Designing a minibinder against a TonB family protein

The target is a TonB family protein from Xanthocytophaga, possibly a single domain of it. Its binding site spans several strands, nearby loops and part of a helix, and mixes hydrophobic side chains with charged ones.

Target sequence: MKADFQFNAWAKIYGTMCLAGLGMALPANAQTASAPKADLIFVDEEAHPKNGLDAFYKHVRENLKYPEAALAAGTQGRVFVQFVVLANGSIEDIKVIRGIGNGCDEEAIRLVKSSPEWLPAKYHGKAIATEVSLPIRFSTTKE

The starting design is a 63-residue minibinder: SGYIFPTGPPNDPEYVKRVIEWLAMMLEDDDIDDKFIDKIVEKYGLENNREKIKEYLKEKRKQ

Predicted complex (target, then binder):
Amino acid sequence: MKADFQFNAWAKIYGTMCLAGLGMALPANAQTASAPKADLIFVDEEAHPKNGLDAFYKHVRENLKYPEAALAAGTQGRVFVQFVVLANGSIEDIKVIRGIGNGCDEEAIRLVKSSPEWLPAKYHGKAIATEVSLPIRFSTTKE
Amino acid sequence: SGYIFPTGPPNDPEYVKRVIEWLAMMLEDDDIDDKFIDKIVEKYGLENNREKIKEYLKEKRKQ
Repeated sequence: MKADFQFNAWAKIYGTMCLAGLGMALPANAQTASAPKADLIFVDEEAHPKNGLDAFYKHVRENLKYPEAALAAGTQGRVFVQFVVLANGSIEDIKVIRGIGNGCDEEAIRLVKSSPEWLPAKYHGKAIATEVSLPIRFSTTKE
Repeated sequence: SGYIFPTGPPNDPEYVKRVIEWLAMMLEDDDIDDKFIDKIVEKYGLENNREKIKEYLKEKRKQ
């Protein structure tokens, strides 16, 4: 069913930005690679859903399909999902960095994949790829 | 909003404050443990503030 993300997507975005003053392996790239912790700056505008976080979570509430195994087991909690919003606004490298199991982790990934449009972070007037991390809550007693 | 994890320079006090606030929001339901906090600290370069972050979050959870 799944070839879950290898970490190869990280290399696609950040690996090409290594400065090689010794080598000629360039294309010029709008984003500067540095340390593995690429989100270590204050950006001018963070990556965000085009119509705001409220619209994103409305999408989650309206489209969340509680897994049968999770209902049967009474599983509730937050799935913490991490993904990259590219400079063009597309989403890549979706992974669960803290899950609750019983199908909820996969459902959280599906909800991110089907999310309305995202806008990239901006730094010094330029769109850049950044990592987004946010929770998706599974609750049988809340809206 | 407050649900997206903040970006910023790891030793800037304002950034550390934003990280603590985000993590405290996650603790309302006791969903976050020290392992997750340690993962966040290591990922975002917050090692110099690890114990401060954990200590503050522990006090919040007692309320």

At the outset, the binder's N-terminal loop rests I4 against target L53, W118 and V132, pairs its backbone with target S133, and follows the target loop from D39 to F42. The binder's first two helices and their connecting loop cover the area around target R78, F80 and R98.

All structures and effects described here come from comparing computed models, and none is measured. Each step starts from the best design so far and is judged against it.

What does G2N do in the binder's N-terminal loop? It brings a predicted gain and is carried forward. The glycine has no lasting contact with the target, while the asparagine grazes target L53. The binder also shifts position, bringing its P9 against target L40 and its R18 against target F42. The benefit may owe more to this repositioning than to the asparagine's own faint contact.

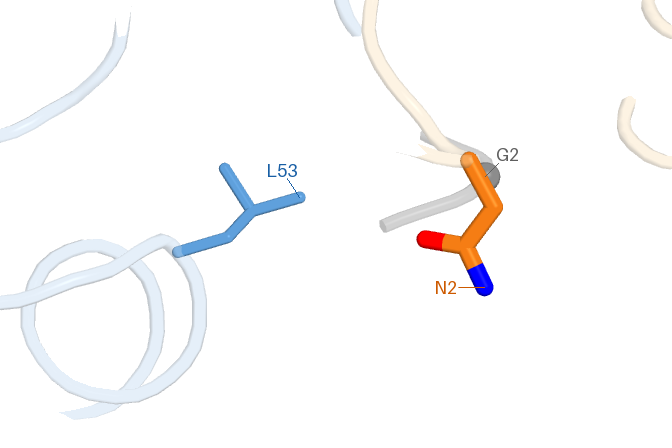
G2N is shown beside target L53, with the old residue in gray, the new one in orange and target residues in blue. In every panel, a dashed line is a polar contact in that particular model; a bond that most other predictions lack is treated as absent in the text.

How does M26Q + F36Y, one substitution in each of the first two helices, affect the complex? The pair is predicted to destabilize it severely and is dropped. Beforehand, binder M26 lies against target F80 and P135 and hydrogen-bonds through its backbone to target R78, while binder F36 meets target F80 and R98. The variant cannot be placed reliably. Added polarity around the hydrophobic F80 is a plausible cause, though neither substitution can be singled out.

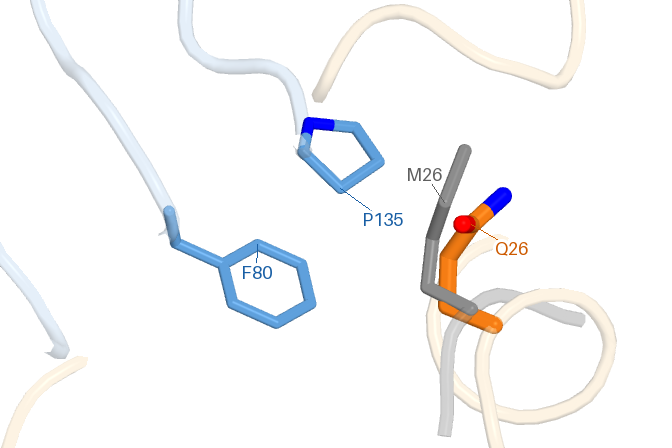
M26Q is overlaid on the earlier design's pose, near target F80 and P135.

What happens with Y3E in the N-terminal loop? Predicted affinity is essentially unchanged, and Y3 stays. The tyrosine rests on target Y57 and P135; the glutamate keeps both partners and also reaches target L53, while binder P9 loses touch with target L40. An aromatic ring seems dispensable here.

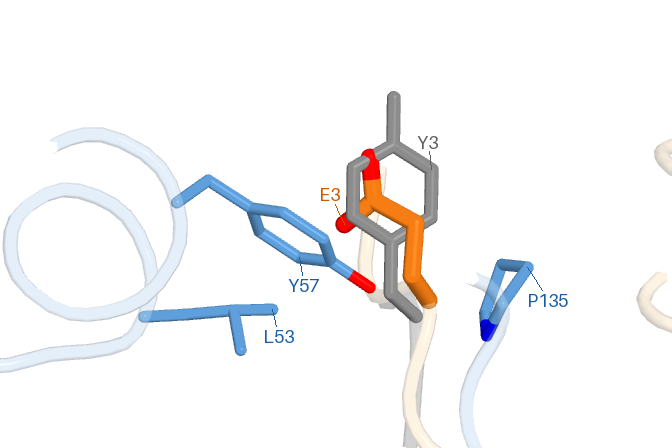
Y3E is shown with target L53, Y57 and P135.

What follows from D12H, in the loop just before the first helix? It is expected to enhance affinity greatly and joins the best design so far. Aspartate and histidine both lie against target F42, so the contacts alone do not explain the difference. A mostly neutral aromatic ring may simply be a better neighbor for phenylalanine than a negative charge is.

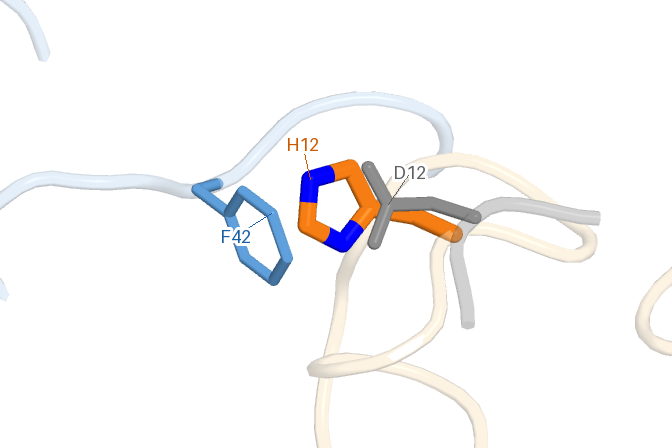
D12H is shown next to target F42.

Does Y15F, which removes a hydroxyl group from the first helix, make a difference? It causes a large predicted loss, so the tyrosine is retained. Either ring contacts target F42, but in the variant binder P9 no longer sits against target L40. The hydroxyl might help position the binder's nearby loop, although it has no modelled hydrogen bond to the target that would account for the effect.

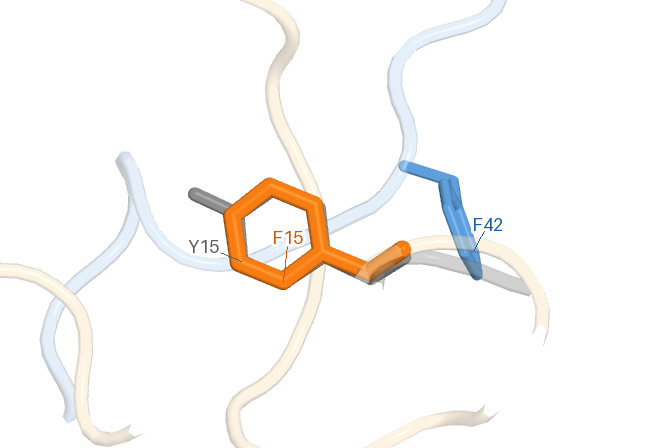
Y15F is shown alongside target F42.

How does the N-terminal loop respond to G8H? Affinity is expected to fall sharply, and the substitution is set aside. Binder G8 forms a backbone hydrogen bond with the backbone of target I41, whereas the histidine variant has no trustworthy bound arrangement. Where two main chains come this close, there may be no room for a ring.

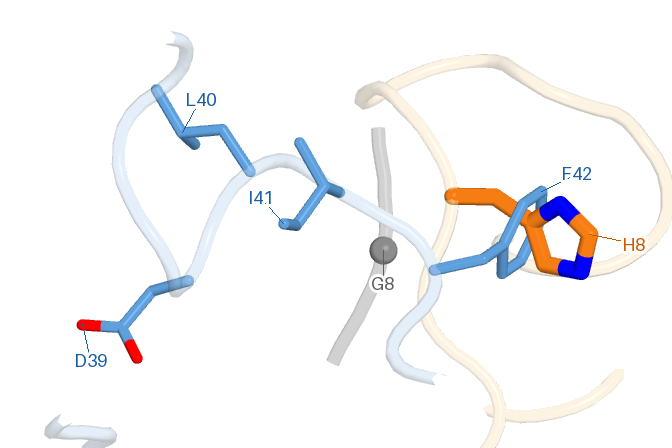
G8H is superimposed on the earlier design's pose, with target D39, L40, I41 and F42.

And what of G8V at the same position? This too is predicted to destabilize the complex strongly, and G8 remains. With valine replacing the glycine that pairs with target I41, the binder's placement is again uncertain. Since both an aromatic and a smaller branched side chain fare badly, the position probably depends on glycine's tiny size or the backbone angles it allows.

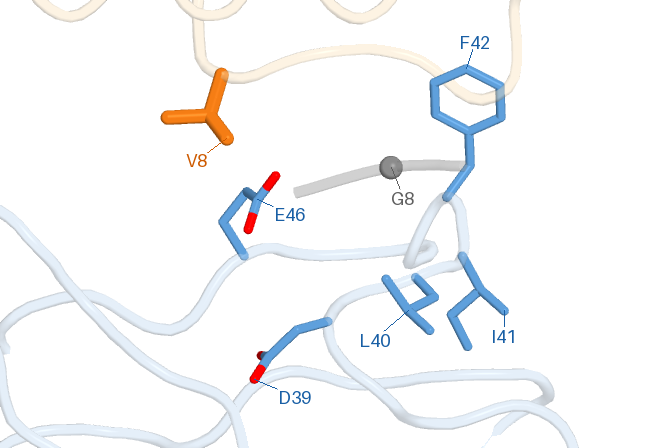
G8V is laid over the earlier design's pose, among target D39, L40, I41, F42 and E46.

What is the effect of N2P, near the binder's N-terminus? The result is a large predicted loss, and N2 is kept. The light touch on target L53 disappears, as does a distant salt bridge between binder D31 and target R98. Proline restricts the backbone, which might disturb how the whole binder settles.

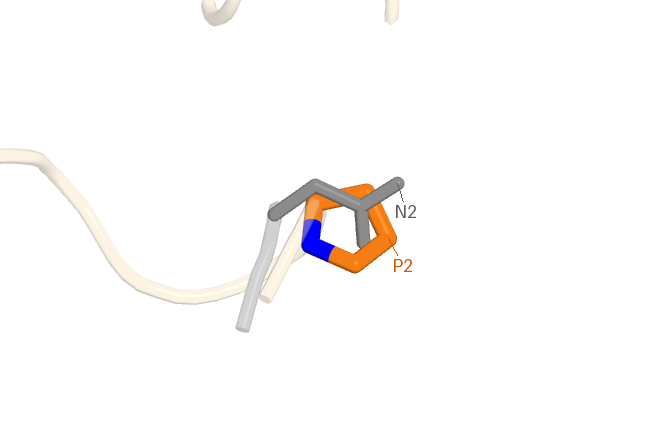
N2P is shown with no target residue near enough to draw.

How does H12I fare in the loop before the first helix? It is expected to reduce affinity greatly and is not adopted. The histidine leans on target F42, but no reliable complex emerges with isoleucine. Hydrophobicity alone therefore seems insufficient: histidine's advantage over both aspartate and isoleucine may come from its flat, polar ring.

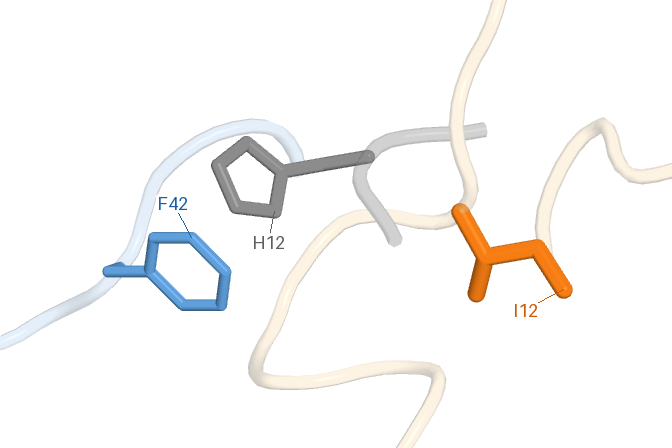
H12I is placed on the earlier design's pose, beside target F42.

What does S1A do at the very start of the binder? It leaves predicted affinity about where it was, and S1 stays. Serine and alanine each only brush target L53, which suggests that the hydroxyl contributes little at this edge of the interface.

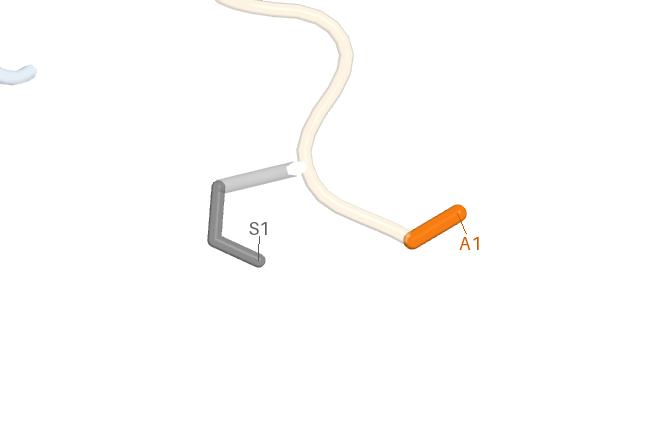
S1A is shown with the old binder laid onto the new pose and no target residue close enough to draw.

What comes of F36D, which puts an acid in the second helix? The complex is predicted to be much less stable, so F36 is retained. The phenylalanine contacts target F80 and R98. The aspartate forms a salt bridge with R98 but gives up F80, and binder D31 loses both its packing and its salt bridge with that arginine. The new charge pair apparently just displaces an existing one, at the cost of hydrophobic contact.

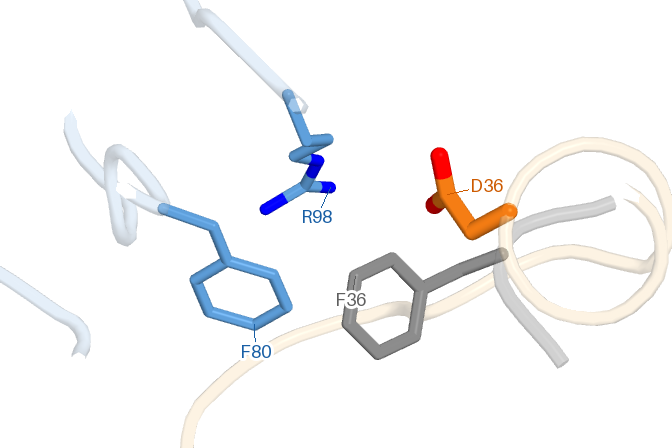
F36D is shown with target F80 and R98.

How does D29Y + F36Y, in the connecting loop and second helix, turn out? It gives a large predicted loss and is discarded. Binder Y29 still lies against target R78 but cannot form the aspartate's salt bridges to target R78 and R137. Binder Y36 keeps the contacts with target F80 and R98. Elsewhere, binder M26 and D31 lose their hydrogen bonds with target R78, and D31 stops packing against target R98. The weakened polar network is a likely cause, but the extra hydroxyl at position 36 may contribute.

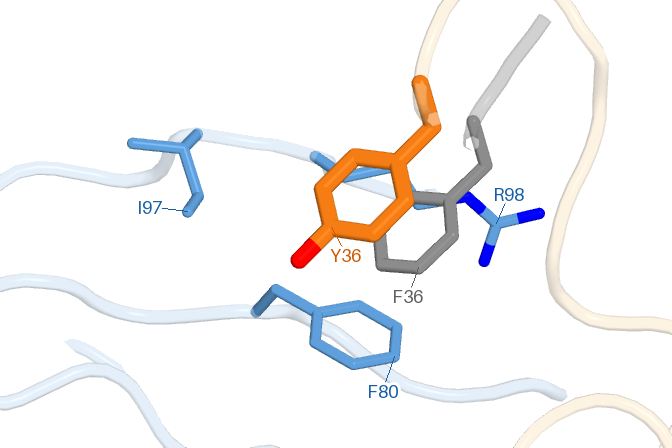
F36Y is shown near target F80, I97 and R98.

Where does P9D, in the N-terminal loop, lead? It is predicted to destabilize the complex greatly, so P9 stays. The proline nestles against target L40, I41 and F42, while the aspartate variant finds no dependable position on the target. A charge is probably ill suited to these three hydrophobic neighbors, and the loop may also miss proline's stiffness.

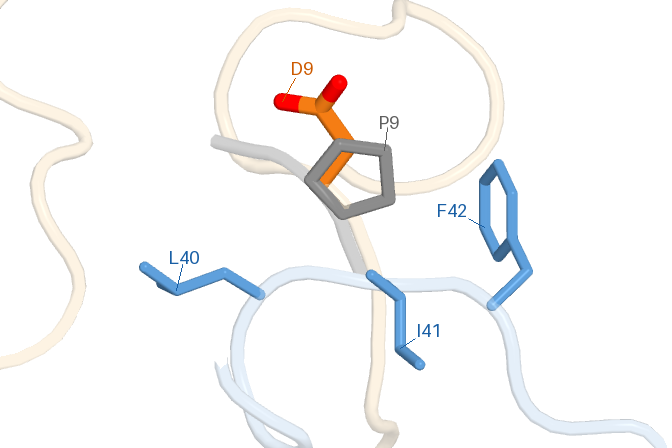
P9D is overlaid on the earlier design's pose, with target L40, I41 and F42.

What about R18I + D29Y, in the first helix and the loop after it? Together they are expected to reduce affinity steeply, and neither is kept. Binder R18 ordinarily rests on target F42, and binder D29 pairs with target R78 and R137; the variant's position is too uncertain to assign new contacts. Both combinations containing D29Y do poorly, which hints that the acid matters, although neither changes it alone.

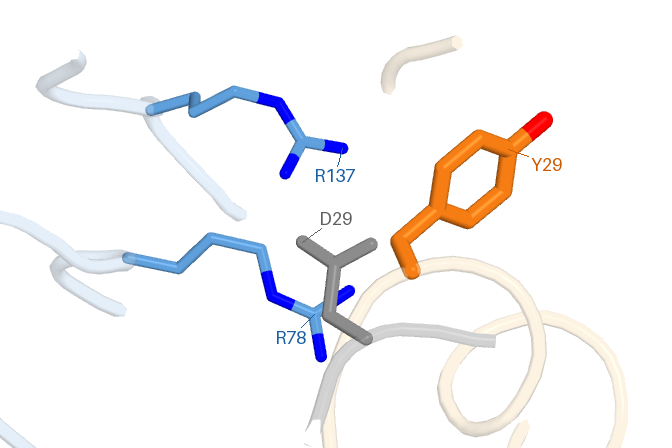
D29Y is set onto the earlier design's pose, near target R78 and R137.

What results from I20M + K39M, in the first and second helices? The pair yields a predicted gain, and both substitutions are carried forward. Position 20 has no persistent contact with the target before or after. Binder K39 hydrogen-bonds to the backbone of target I97, which the methionine only skims. Meanwhile, binder E28 gains a salt bridge with target R137, and binder K43 loses one with target E131. Methionine may suit the helices, or the new charge pair may be the more useful one, but neither substitution can take the credit alone.

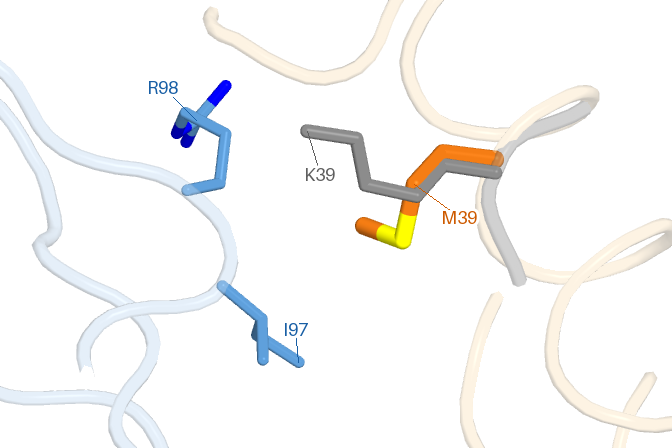
K39M is shown with target I97 and R98.

How does F5P affect the N-terminal loop's hold on the target? A large predicted loss follows, and F5 is kept. The phenylalanine lies against target S133, and their backbones share a hydrogen bond; proline makes only glancing contact with target E46 and S133. The binder shifts, so that its T7 meets target V43 while its W22 leaves target F80 and its M26 stops packing against target R78. Proline has no backbone NH and fits poorly into strand pairing, which probably explains the disruption.

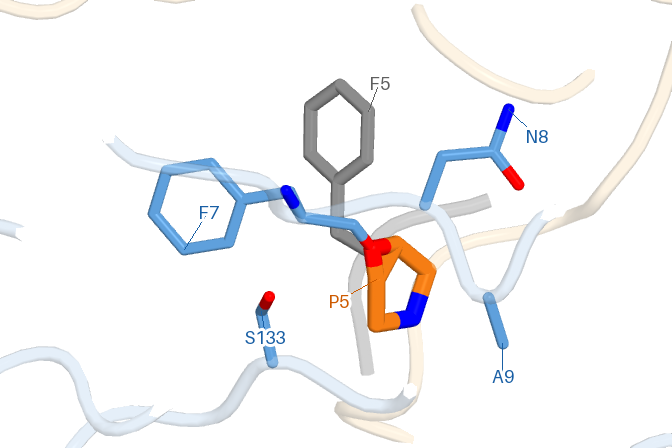
F5P is shown with target S133, along with target F7, N8 and A9.

What does N2I do near the N-terminus? It is expected to reduce affinity greatly, and the asparagine remains. Both side chains only graze target L53, though the variant loses the distant salt bridge between binder E28 and target R137. The local contacts do not explain so large an effect. Since asparagine outdoes glycine, proline and isoleucine here, it may favor a loop shape that seats the binder well.

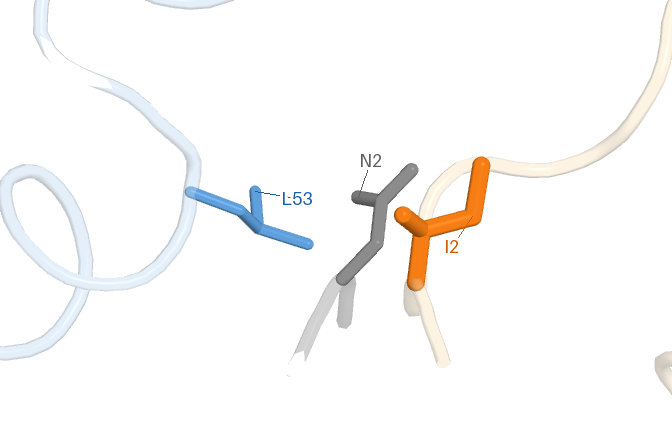
N2I is shown beside target L53.

The best design overall carries G2N + D12H + I20M + K39M, with a large predicted gain over the start and a confidently modelled interface.

Final sequence: SNYIFPTGPPNHPEYVKRVMEWLAMMLEDDDIDDKFIDMIVEKYGLENNREKIKEYLKEKRKQ

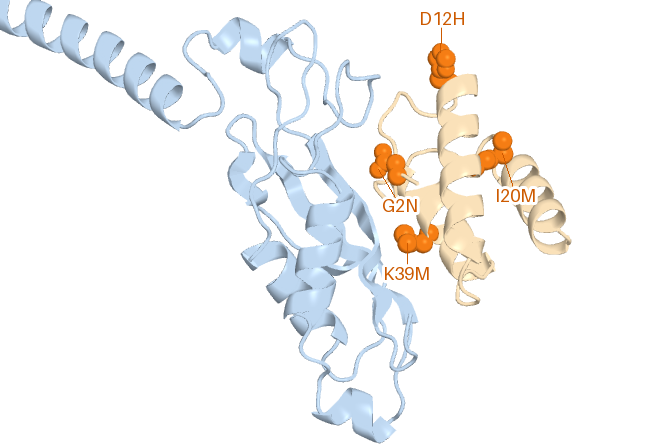
The whole final complex is shown with the target in pale blue, the binder in pale orange and the side chains that differ from the start as orange spheres.

The predictions favor a binder whose N-terminal loop follows the target's backbone, with F5 paired to target S133, a glycine at position 8 beside target D39 and I41, and the hydrophobic I4, never varied, against target L53, W118 and V132. Around target F42 they favor rings, namely binder P9, H12 and Y15, the last with its hydroxyl intact. Asparagine is the best residue tried at binder position 2, while positions 1 and 3 each tolerate the one substitution tested.

Across the rest of the site, the models favor nonpolar side chains over target F80, supplied by binder W22, M26, I32 and F36, and acids at binder positions 28, 29 and 31 facing the target arginines R78, R98 and R137, though much of this rests on contacts and paired substitutions. They disfavor proline at binder positions 2 and 5, bulk at 8, isoleucine at 2 or 12, and an acid in place of the hydrophobic contacts at 9 and 36.